The surface covered by this nanobody was a patch of strand and neighboring loops, bordered by acidic side chains, on a MarR family transcriptional regulator from Halobacteria. All complexes here were modelled, so every binding outcome is a prediction and none is a measurement.

Target: MRKSGKWMVLLDERILELFVESDEDYMSVSEIAEHPRIPYSSQYVGQRSRKLANHGLLYAVGNGMYTLTDEGEAYLKGEYNAAENGNAEVSTSEDAGETQDEA

Starting nanobody: EVQLQASGGGLVQPGGSLRLSCAASGITFIIELMSWYRQAPGKQREVVATINKNGRIYYQDSVEGRFTISRDMAKNTVYLQMNSLKPEDTAVYFCNAIVDGDGIQRYWGQGTQVTVSS

Numbering ran sequentially along each chain, without an antibody scheme. In the starting model, target Y59 was surrounded by CDR1 and CDR3 side chains, while CDR2 covered target D25, Y26 and M65 and reached D70. Framework residues met target V61, G62 and N63. This design was the first baseline, and each mutant was built on and compared with the baseline of the time.

D100Q+R106K, both in CDR3, was predicted to weaken binding severely. Binder D100 had hydrogen-bonded to target Y59, and R106 had bonded to the backbone of target A60 while lying against T92. The mutant had no reliable placement. Lysine keeps the charge but lacks arginine's spread of hydrogen-bond donors, which may have mattered.

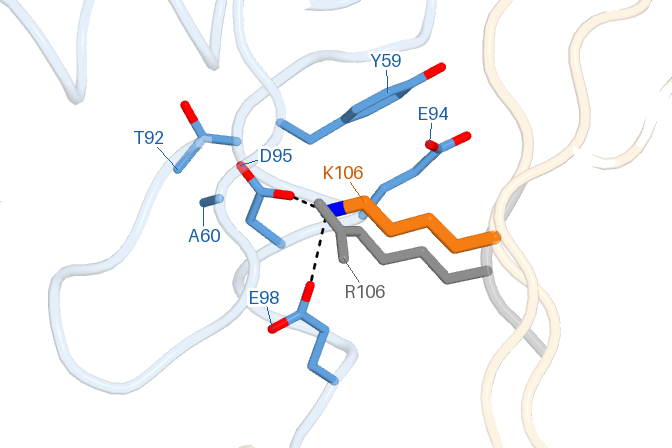
R106K near target Y59, A60 and T92, with the old side chain gray, the new one orange and target residues blue. Only one of the repeated predictions is pictured each time, with dashes for its possible hydrogen bonds; the text goes by what most predictions agree on, which may be fewer bonds.

With T50V+N52I in CDR2, the modelled interface deteriorated sharply. Binder T50 had rested on target Y26 and V61, and N52 had grazed Y26. Both swaps traded a polar group for hydrocarbon, but with no trustworthy complex to inspect, neither could be singled out.

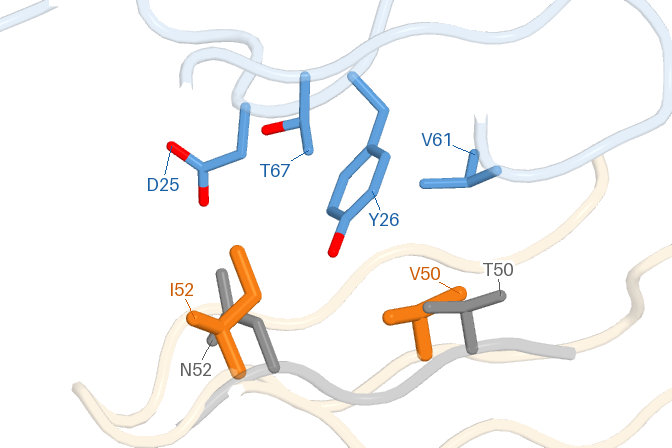
T50V+N52I beside target D25, Y26 and V61.

D100G+R106K was predicted to be strongly deleterious. Glycine removed the side chain that had bonded to target Y59, and the binder found no settled position. The recurrence of R106K cast suspicion on the lysine, though position 100 had changed both times too.

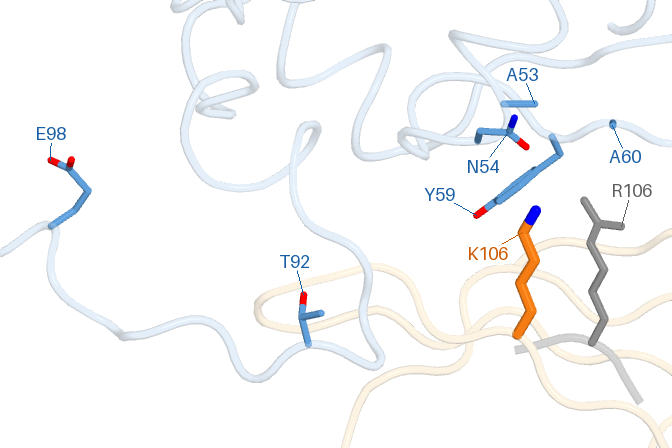
R106K with target Y59, A60 and T92.

For T50S+I57R, the prediction was a greatly destabilized complex. Serine lacks the methyl group that binder T50 could offer target Y26 and V61, and arginine put a charge where CDR2's I57 had only brushed Y26. Either might have disturbed this patch, as no dependable binding mode emerged.

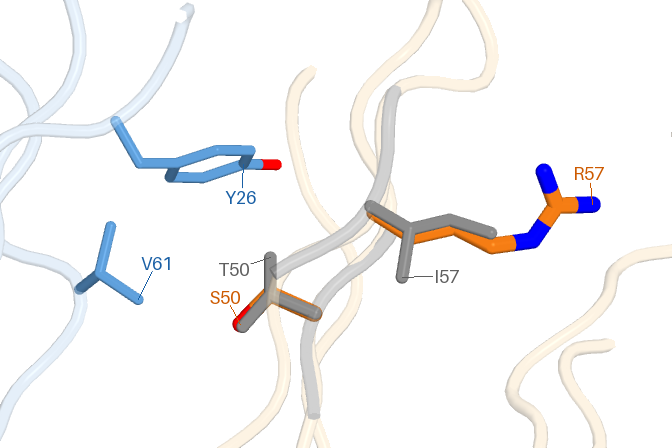
T50S+I57R next to target Y26 and V61.

N52T+R106Q was predicted to weaken binding by a wide margin. Its placement was uncertain. Binder N52 had made little contact with target Y26, whereas R106 had held the backbone of target A60. A shorter, uncharged glutamine plausibly served less well there. The starting design remained the baseline.

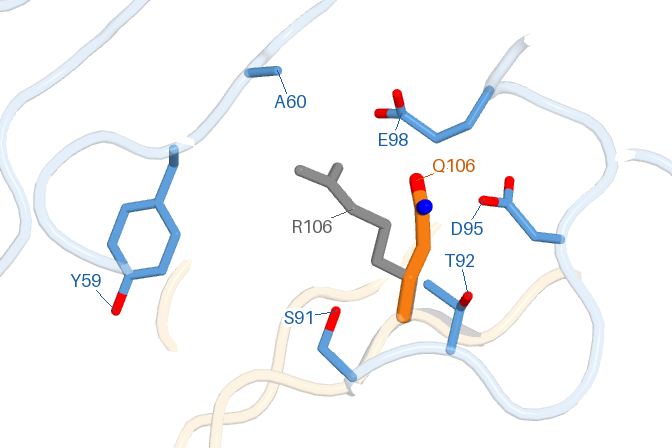
R106Q, laid onto the earlier pose, near target A60 and T92.

L33V+Y58W was predicted to stabilize the complex, and it became the baseline. In CDR1, L33 had pressed against target Y59 and T67, while the smaller valine only skimmed Y59 and V61. In CDR2, W58 kept the tyrosine's contacts with target Y26 and M65. Binder Y37 gained contact with target G62, and T50 lost its contact with V61. The broader tryptophan ring may have covered its partners better, but the two swaps were not separated.

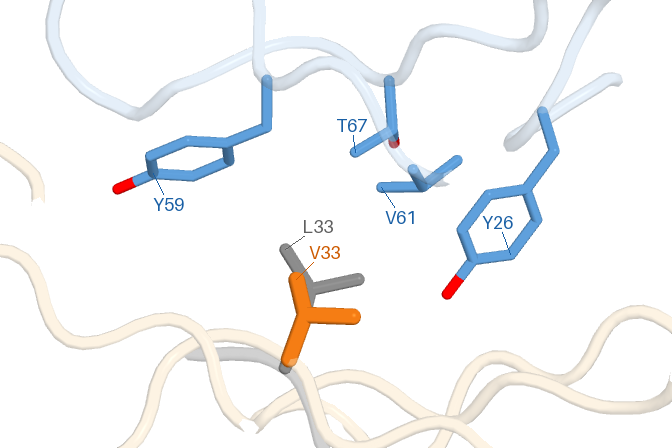
L33V among target Y26, Y59, V61 and T67.

The modelled interface improved with T50L+D100H, which was carried forward as the baseline. Binder T50 had been touching target Y26, and the longer leucine also reached V61. H100 kept the hydrogen bond to target Y59, with less packing, and removed an acid from beside target E71. Binder N52 now hydrogen-bonded to target Y26. Better nonpolar filling and relief of charge repulsion were both plausible causes.

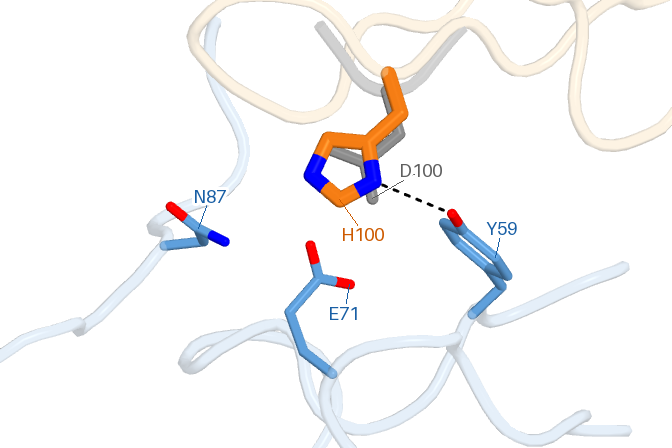
D100H near target Y59 and E71, with the old binder laid onto the new pose.

L50H+I104L was predicted to destabilize the complex badly. Binder L50 had bridged target Y26 and V61, and I104 in CDR3 had leaned on Y59. The mutant could not be placed with confidence. A polar ring may have suited the nonpolar site at position 50 poorly, or the altered branching at 104 may have spoiled the fit.

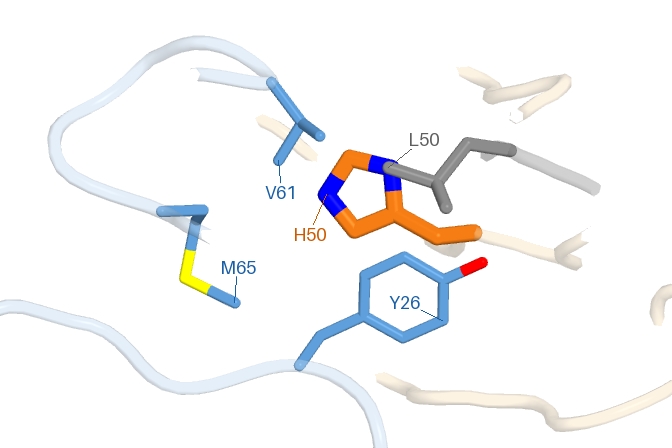
L50H beside target Y26, V61 and M65.

E32L+Y107W came out as highly deleterious in the prediction. Binder E32 in CDR1 had lain against target Y59, close to the like charge of D70, and Y107 in CDR3 had no lasting target contact. Removing that repulsion might have been expected to help, yet no credible complex formed. The contacts did not explain this.

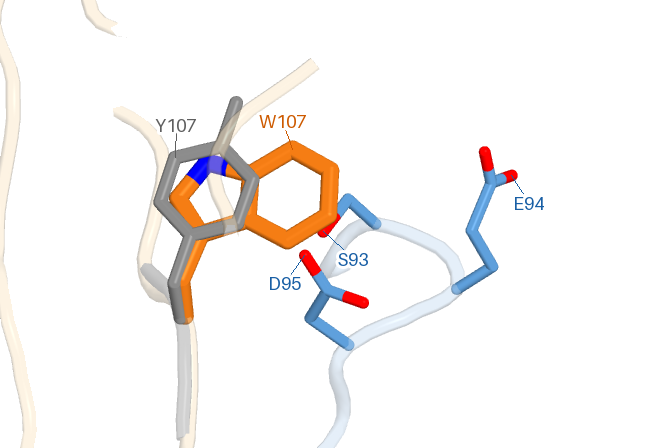
Y107W, laid onto the earlier pose, near target S93, E94 and D95.

Under L50F+Y107L, predicted binding weakened greatly. No reliable arrangement was found. Phenylalanine kept position 50 nonpolar, but its rigid ring may have been too bulky for the space by target Y26 and V61. Binder Y107 had made no consistent contact, though an effect on its own loop remained possible.

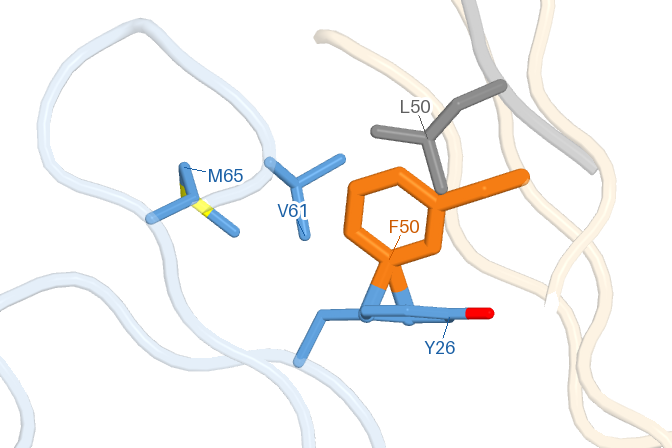
L50F with target Y26, V61 and M65.

R56Y+I57F, in CDR2, caused a steep deterioration of the modelled interface. Binder R56 had formed a salt bridge with target D25 and a backbone hydrogen bond to Y26, which I57 scarcely reached. Tyrosine cannot supply that positive charge, a likely reason the mutant lacked a well-defined position.

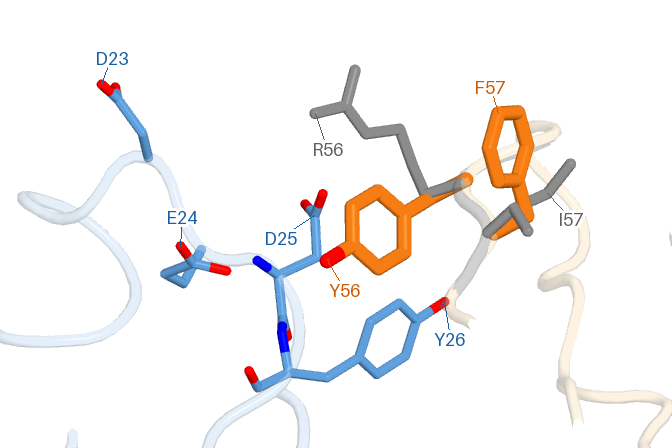
R56Y+I57F, laid onto the earlier pose, near target E24, D25 and Y26.

G103Y+Q105T was predicted to strengthen binding and took over as the baseline. Neither CDR3 position had held a persistent target contact. Now Y103 lightly touched target N87 and A88, and T105 grazed V90 and S91. Binder H100 regained packing against target Y59, and I104 gained it against A88. Since the new side chains made so little contact, the benefit may have come from setting CDR3 in a more suitable shape.

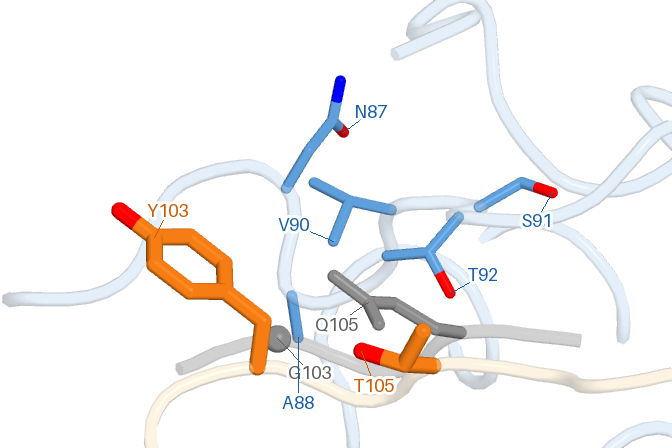
G103Y+Q105T along target N87, A88, V90 and S91.

L50F+I57M was predicted to be severely deleterious. Binder L50 had fitted against target Y26 and V61, with I57 at the fringe of Y26, and the mutant gave no convincing complex. Phenylalanine had now fared poorly with two different partners, supporting a size limit at position 50 without proving one.

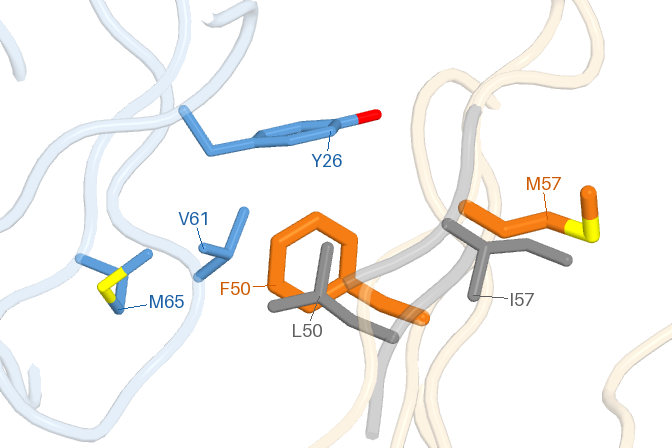
L50F+I57M near target Y26, V61 and M65.

K53R+R56Y was predicted to destabilize the complex heavily. In CDR2, K53 had paired with target D70, and R56 with D25 while also lying against Y26. The mutant's position was unresolved. Arginine preserved the charge at 53, so the repeated loss of the charge at 56 was the likelier cause.

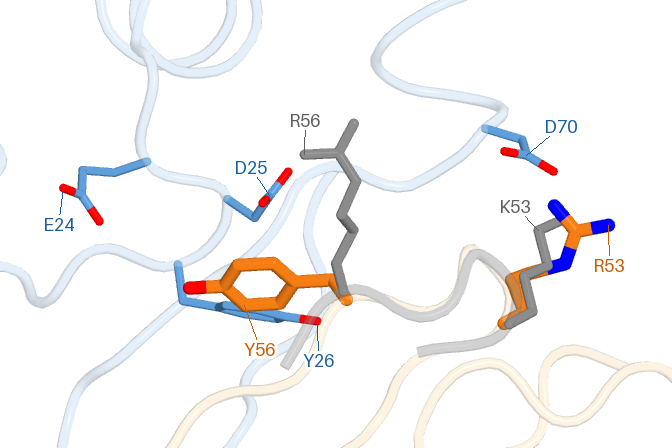
K53R+R56Y, laid onto the earlier pose, near target D25, Y26 and D70.

The modelled interface deteriorated drastically with W58I+I104H. Binder W58 had covered target Y26 and M65. I104 had nestled against target Y59, A88 and E89, its backbone bonded to those of A88 and V90. The swaps shrank one nonpolar surface and made the other polar, and either could account for the absence of a dependable complex.

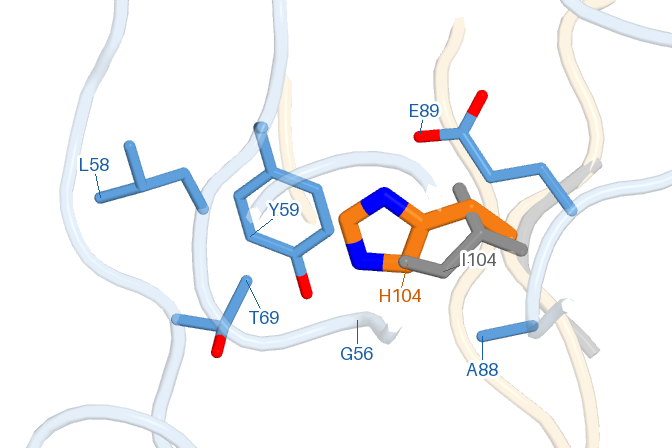
I104H, laid onto the earlier pose, among target Y59, A88 and E89.

K53Y+T105E was predicted to weaken binding greatly. The binder shifted on the target. Y53 made no lasting contact where lysine had formed the salt bridge to target D70. E105 lay against target T92, where threonine had skimmed V90 and S91, and binder I104 lost its packing on A88. Removing a positive charge and adding a negative one probably suited this acidic surface poorly.

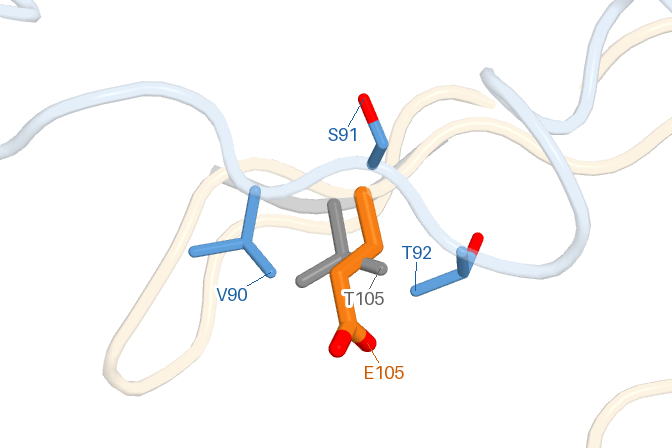
T105E beside target V90, S91 and T92.

The best design overall was therefore the baseline carrying L33V+Y58W+T50L+D100H+G103Y+Q105T. Its interface was modelled with confidence, and it was predicted to bind far better than the start.

Final nanobody: EVQLQASGGGLVQPGGSLRLSCAASGITFIIEVMSWYRQAPGKQREVVALINKNGRIWYQDSVEGRFTISRDMAKNTVYLQMNSLKPEDTAVYFCNAIVHGDYITRYWGQGTQVTVSS

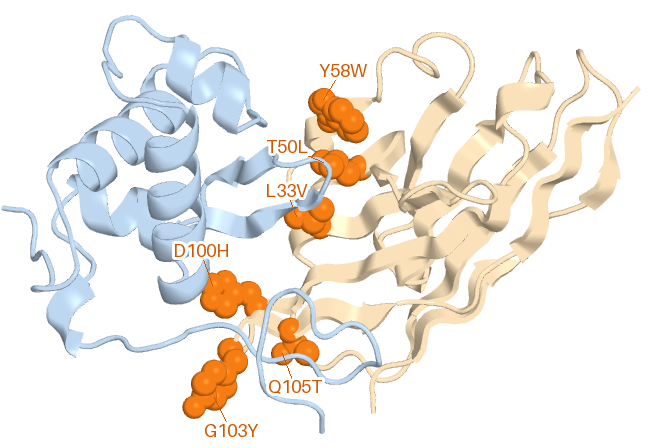
The final complex, with the target pale blue, the binder pale orange and side chains that differ from the start as orange spheres.

Because swaps always came in pairs, preferences at single positions remained inferences. The predictions favored nonpolar cover for target Y26, V61 and M65, supplied by a medium-sized aliphatic leucine at binder position 50, a broad aromatic ring at 58 and a valine at 33, with N52 hydrogen-bonding to Y26. Target Y59 was held by binder E32, I98, I104 and a non-acidic hydrogen-bonding histidine at 100. Framework Y37 and V47 covered target G62 and N63.

Around that core, the predictions favored positive side chains facing the target's acids: binder K53 to D70, R56 to D25, and R106 to E89, with R106 also bonding to the backbone of A60. They also favored a CDR3, bearing Y103 and T105, that let the backbone of I104 pair with target A88 and V90. They disfavored mutants that replaced those basic residues, even conservatively, put a ring or a shorter side chain than leucine at 50, altered I104, shrank W58 or added an acid at 105. Every mutant changing binder position 57 or 107 also fared poorly, so sparse contact was no assurance that a position could be changed freely.